Nanobody substitutions against a bacterial cytokinin riboside 5'-monophosphate phosphoribohydrolase

Target: MTDAKPTPTTTPPVAASAHTRRVVVFCGAASTVPPVYRRAAAAFGDAVARRGWGVVYGGHHDGLMGAVADAARAAGGAVTGVLPDELVGKEVPPAGIELLRVPDMHTRKATMVALADVVVALPGGYGTLDELFEQLTWRAIGKHTKPIGVLDVVDDGVSYWAPLVSFVEHAWRVGFVRDSGRALLHVDDDVARLLDTLGVR

Starting nanobody: QVQLQESGGGLVQPGGSLRLSCAASGDDVDNAIVGWYRQSPGKQRELVANIIFWDRGKHVYSVKGRFTISRENAKNAWYLQMNSLKPEDTGVYYCHALDRLLRHSWGQGTQVTVSS

Here is the predicted structure of the unmutated complex.
């Protein structure tokens, strides 16, 4: 008998299920960004799902958040949203996802990370940066060992993340980021290559 | 799936304290998100406190500063310490777990009554 995943009509296995391995995705909610960003987010969600991994994210239907979730679901992947009570109405979940309600933003971030095995940020604003740097900090001080990656997007020759990468390099040269901290962040604009580097197989 | 059993409820005067205990068993208990909910008379069940672990990190949420959730090291027991109790804290308190398969588990509940 092979180690094949059980059928939907049987009791799921307790451990090592494809539905228990998850990528947490931090990304922007803005609906008006250039289409290349949405295409990259959709490609990412699709690729995670096709590899048998689930997605956990903030739970909003629009922006890159929506693009990731929609593409992952369309590829047959499990999608879990985490919606804080204080954002109900301001963030509206799409149909067809597992939705977890939490009391606040701090509990949202903790819940998302607790459910995930790998962390990836896609382009986004302050909320995305907050989430990414919290994870880098926790990793740097030994609170977890989850791989952390950033999917870069190049629009008309301009990298979205190059300014951030440049600043982290500067912080390393000045001494605020140690060698071990510099090594924590994996950056790639190729979805398959990023996922391979992060161990999403 | 996680199995949960609460204890420690009872009758207490305003200003008193109680410690609720939740014993957990079953598969994957260490990876579950465990918390306490309460249901006051005539109201919906609400989250009182939870504790989330990941590797060597944790996050604690509590609805009131006088309520503290903790887990006993190396045991499958969670506690809710409730201090300075008020009549509005009266209700049934439930232990809850969310496992890695997103299955929700509930205990049977323990009554807390705060009455002068």

The site spans target helix residues H106 to L115 and W138, the K143 to K146 loop, and a patch around T20, R22 and E98. The nanobody's CDR2 faces the helices and loop, while CDR3 faces the patch. Numbering is sequential along each chain, with no antibody scheme. The structures and every effect on binding come from a model's predictions, not from measurement.

Round 1 tries G57K/R100F, and predicted binding is much weaker, with no reliable pose. Binder G57 makes a backbone hydrogen bond to target K143. Binder R100 forms a salt bridge with target D117 and hydrogen bonds to the backbone of T20 and L115. Phenylalanine cannot supply those side-chain bonds, and lysine may be repelled by K143, so either could be responsible.

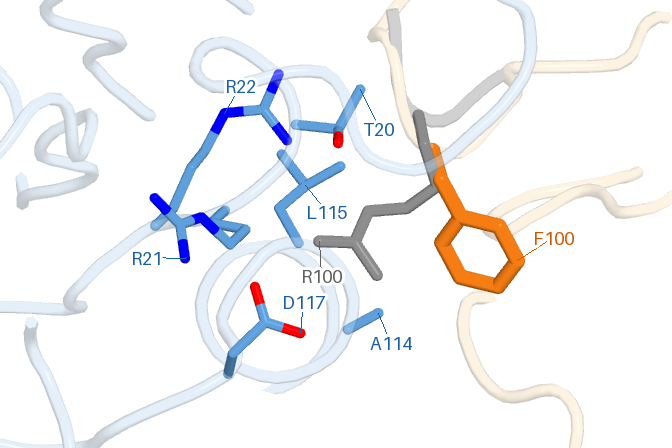
R100F laid onto the earlier pose near target T20, R22, L115 and D117, with the old side chain gray, the new one orange and target residues blue. Dashes in these pictures mark polar contacts in a single prediction; only those that persist from model to model count as bonds in the text.

Round 2, W54T/G57Y, is expected to help and becomes the running best. Binder W54 lies against target A110, V113, A114, W138 and H144, whereas the smaller threonine touches H144 and K146. Y57 gives up glycine's backbone bond but reaches target W138. Moving the aromatic ring along CDR2 may give a better fit, though the credit belongs to the pair.

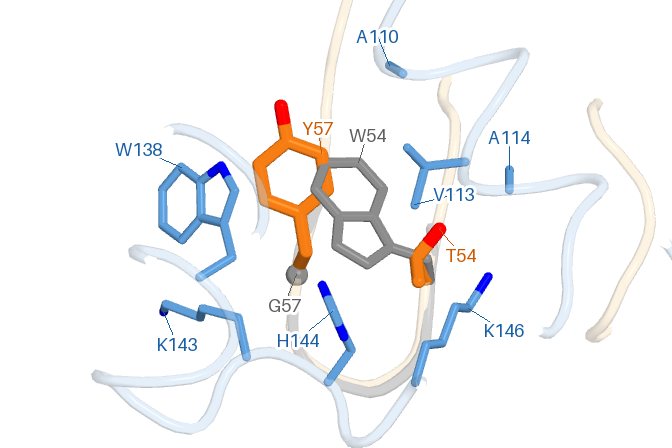
W54T/G57Y with target A110, W138, K143, H144 and K146.

With I52F/R56D in round 3, the modelled interaction gets much weaker and the placement becomes uncertain. Binder I52 rests on the small target residues A110 and T111, where a ring may not fit. Binder R56 lies along target K143 and bonds to it backbone to backbone. Aspartate offers a complementary charge but lacks arginine's long packing surface.

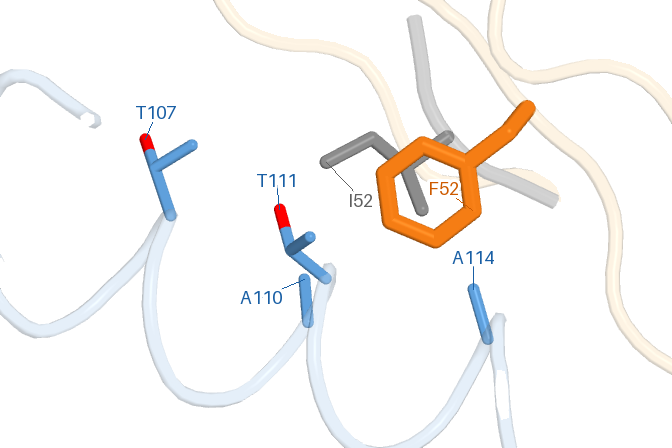
I52F beside target T107, A110, T111 and A114.

Round 4 makes Y57F/L101F, which is far inferior by the score. F57 keeps target W138 and adds A110 and a backbone bond to K143. F101 keeps target A16 and T20 but loses S17, and binder T54 comes away from target H144. These mixed changes do not explain so large a drop.

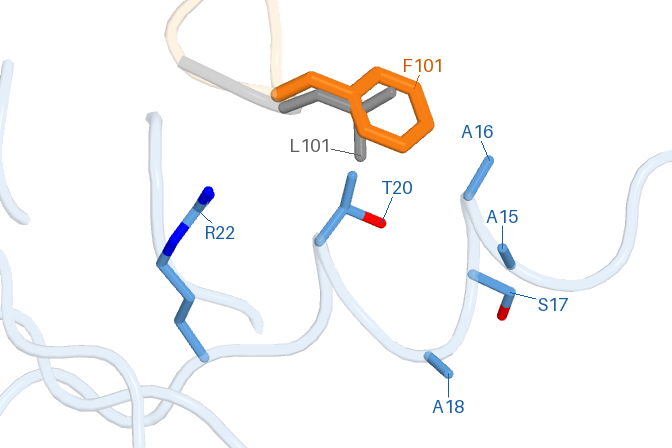
L101F near target A16, S17 and T20.

I52L/Y57N, in round 5, is much less likely to bind, by the model, which finds no dependable pose. Leucine branches differently from isoleucine and may fit target A110 and T111 less well, while asparagine removes the ring that meets target W138.

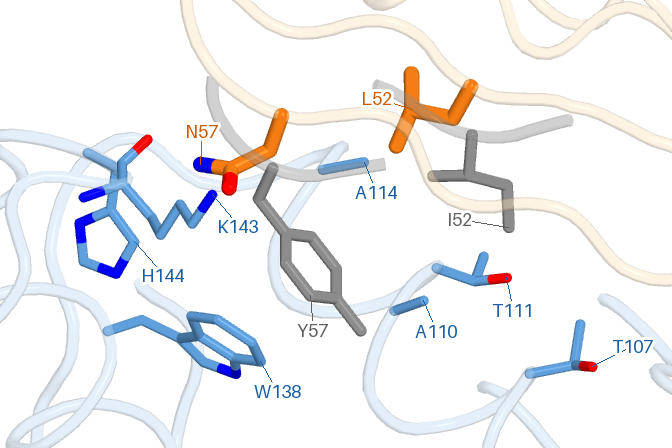
I52L/Y57N on the earlier pose, with target A110, T111, W138 and K143.

Round 6 brings N50T/L101P, and predicted binding is stronger, so both join W54T/G57Y in the running best. Binder position 50 only grazes target T107, before and after. P101 trades leucine's packing on target A16, S17 and T20 for light contact with H19, T20 and R22. Elsewhere, binder Y57 gains target K143 and binder Y61 gains target D104. Proline may steady CDR3, but its effect cannot be separated from that of N50T.

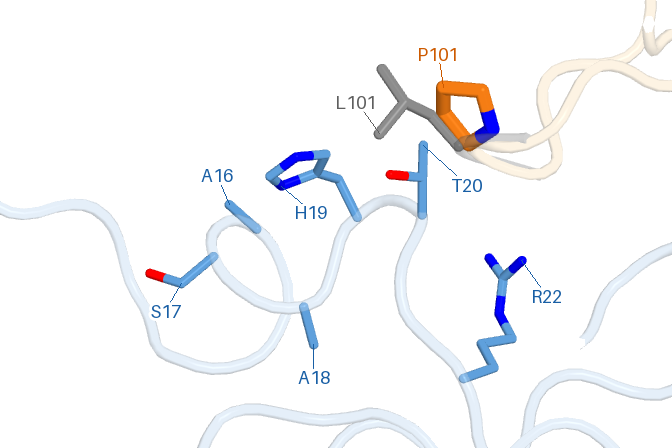
L101P among target A16, S17, H19, T20 and R22.

In round 7, Y57A/R100F is expected to hurt badly, and no trustworthy pose remains. Alanine removes the ring lying on target W138 and K143, and phenylalanine again removes the charge that pairs with target D117.

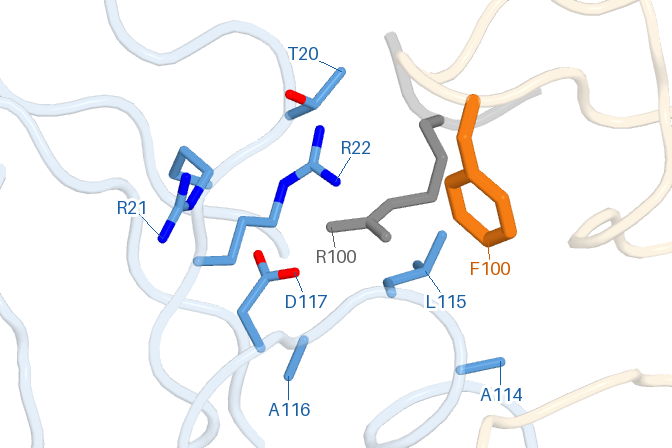
R100F superimposed on the earlier pose near target T20, R22, L115 and D117.

Round 8 tests R100Q/L102R, and the modelled interaction gets far weaker, with the pose unresolved. Glutamine can donate hydrogen bonds but cannot form the salt bridge to target D117. Binder L102 nestles against target R22, T80, E98 and L115, a mixed surface where arginine could meet repulsion from R22 as readily as attraction from E98.

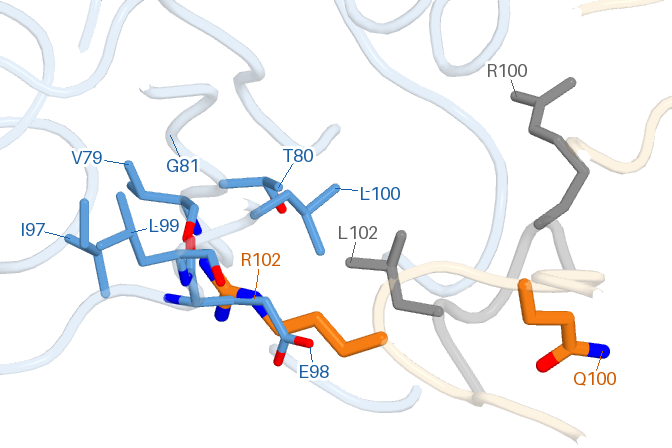
R100Q/L102R on the earlier pose, with target T80, E98 and L100.

I33L/Y57A, in round 9, is inferior by the score. L33 touches target L115 as isoleucine does, and A57 still reaches target W138 but loses K143. The contacts of binder T54 with target H144 and binder Y61 with target D104 also go. Since a pose survives Y57A here, R100F is the likelier cause of the collapse in round 7.

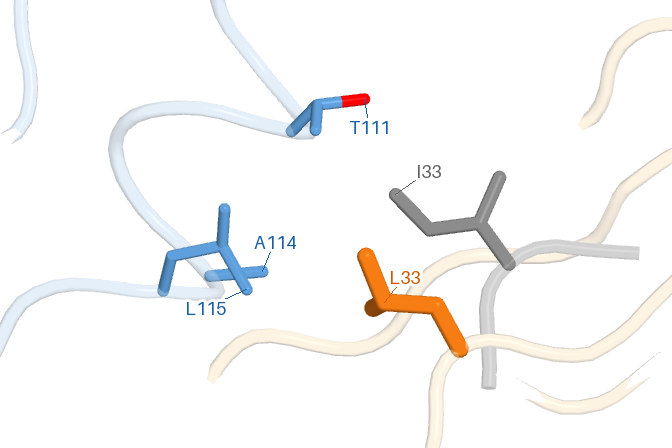
I33L beside target T111, A114 and L115.

For R100Q/L102I in round 10, predicted binding is much weaker and the model cannot place the nanobody with confidence. Position 102 stays hydrophobic this time, so suspicion falls on the lost salt bridge to target D117, although isoleucine's shape may also cost something.

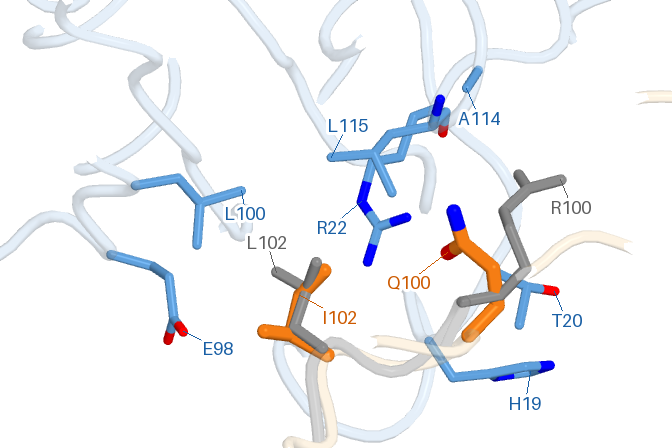
R100Q/L102I laid onto the earlier pose, with target T20, R22, E98 and L115.

Round 11 introduces I52L/Y57R, which is far less likely to bind, by the model. L52 keeps target A110 but loses T111, while R57 still lies on target W138 and K143. The nanobody shifts: its I33 leaves target L115, and its T54 swaps target H144 and K146 for V113. Keeping the neighbours of position 57 is apparently not enough to hold the arrangement.

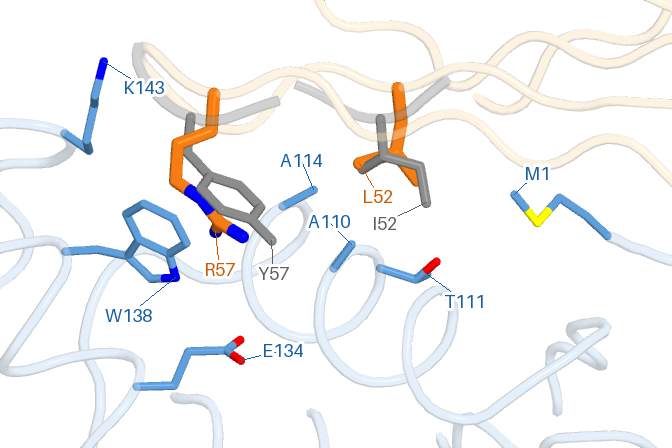
I52L/Y57R with target A110, T111, W138 and K143.

I52W/P101I follows in round 12 and is expected to hurt greatly, leaving no credible pose. Tryptophan is probably too bulky for the space against target A110 and T111. Isoleucine also lifts proline's backbone restraint near target H19, T20 and R22.

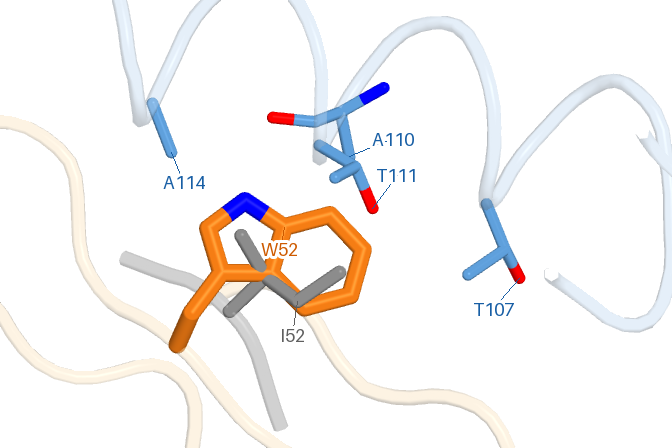
I52W on the earlier pose beside target A110, T111 and A114.

Round 13, D27V/Y57F, is far inferior by the score and yields no settled pose. Binder D27 has no lasting contact with the target, and phenylalanine removes only the hydroxyl from the ring at target W138 and K143. The contacts offer no clear explanation.

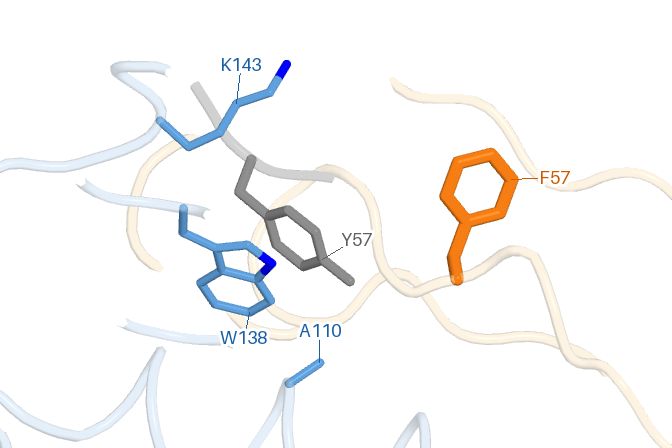
Y57F placed on the earlier pose with target A110, W138 and K143.

With I52P/Y57D in round 14, the modelled interaction gets much weaker and its geometry is uncertain. Proline may distort CDR2 where it meets target A110 and T111. Aspartate could attract target K143, but offers little surface to W138.

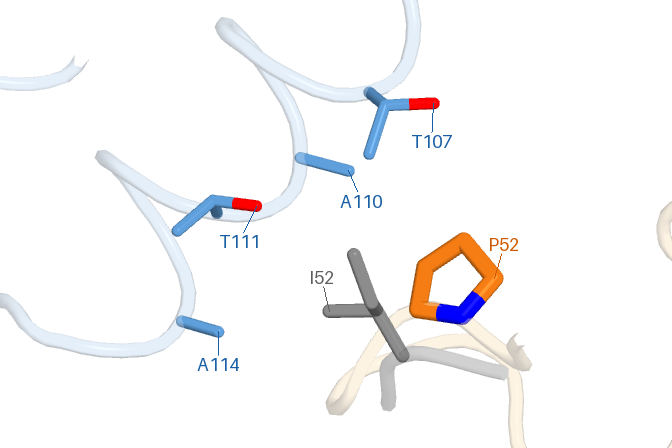
I52P superimposed on the earlier pose near target A110 and T111.

Round 15 tries D27S/L102I, and predicted binding is far weaker. Position 27 remains without a steady partner. I102 keeps target R22, E98 and L115 but loses T80, while binder I33 gains target A114 and binder Y61 loses target D104. Leucine's reach may matter, though an indirect effect of D27S is possible. L102I allows a pose here, which again points to R100Q in round 10.

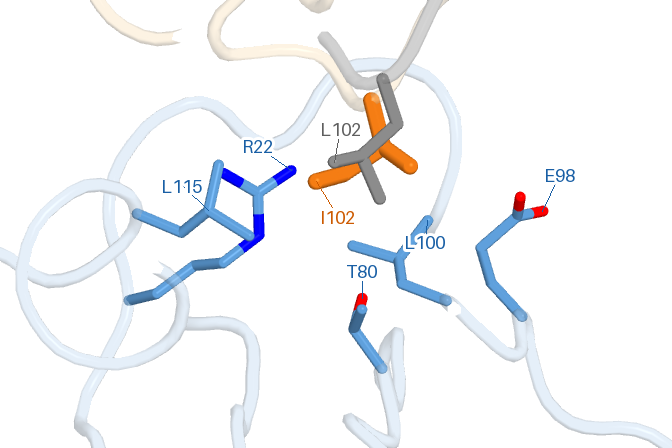
L102I among target R22, T80, E98 and L115.

Y57F/L102P, in round 16, is much less likely to bind, by the model, and has no well-defined pose. Besides the hydroxyl lost at 57, a second consecutive proline may bend CDR3, and it lacks leucine's reach toward target T80 and L115.

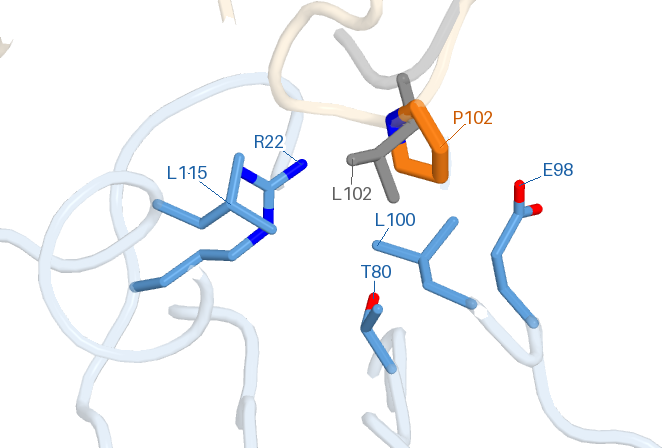
L102P on the earlier pose with target R22, T80, E98 and L115.

Round 17 makes R56E/H59T, which is expected to hurt severely and leaves the placement in doubt. Binder H59 lies against target H106, T107 and A110 and hydrogen bonds to T107, a span that threonine is probably too short to cover. As in round 3, an acid facing target K143 does not rescue the pair.

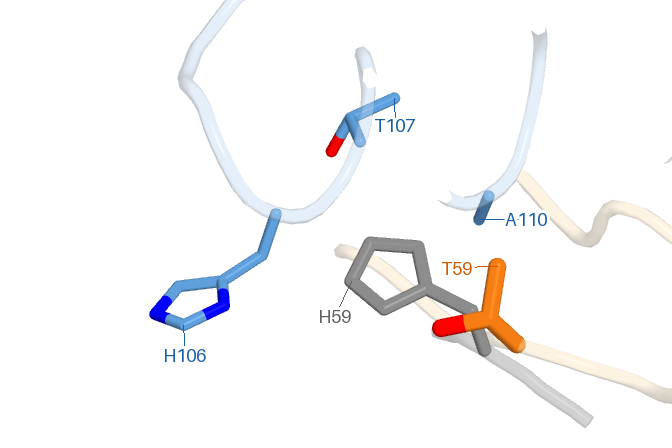
H59T laid onto the earlier pose near target H106, T107 and A110.

The best design overall comes from round 6 and carries N50T/W54T/G57Y/L101P. Its predicted binding is far stronger than the starting nanobody's, and the model is confident in its interface.

Final nanobody: QVQLQESGGGLVQPGGSLRLSCAASGDDVDNAIVGWYRQSPGKQRELVATIIFTDRYKHVYSVKGRFTISRENAKNAWYLQMNSLKPEDTGVYYCHALDRPLRHSWGQGTQVTVSS

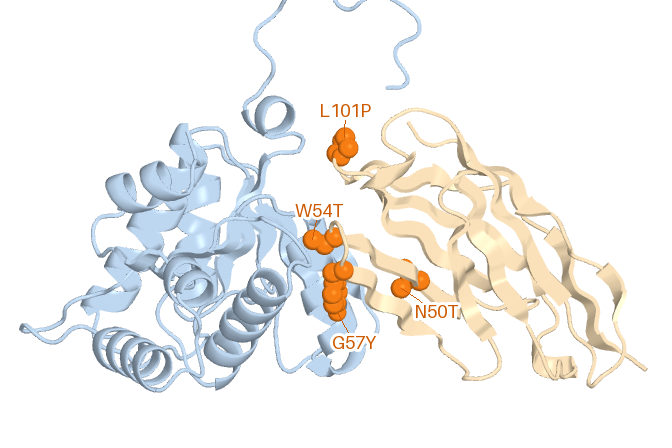
The final complex, with the target pale blue, the binder pale orange and the side chains that differ from the start as orange spheres.

The predictions favor a binder that holds both ends of this site, although the substitutions come in pairs and each single preference is an inference. In CDR3, they favor arginine at 100 to pair with target D117 and bond to the nearby backbone, and leucine at 102 against target R22, T80, E98 and L115. Proline at 101 does well in combination with threonine at 50.

In CDR2, they favor isoleucine at 52 on target A110 and T111, and a small threonine at 54 by target H144 and K146 together with tyrosine at 57 on target W138 and K143. Binder R56 along target K143 and binder H59 at target T107 are worth keeping, as are the supporting contacts of binder I33 with target L115 and of framework L47 and Y61 with target P103.

By the model, the things to avoid are a neutral residue at 100, rings at 52, acids at 56 or 57, and arginine or proline at 102. Even the conservative I52L, Y57F and L102I appear only in designs with much weaker predicted binding, which suggests that exact shape matters here as well as chemical class.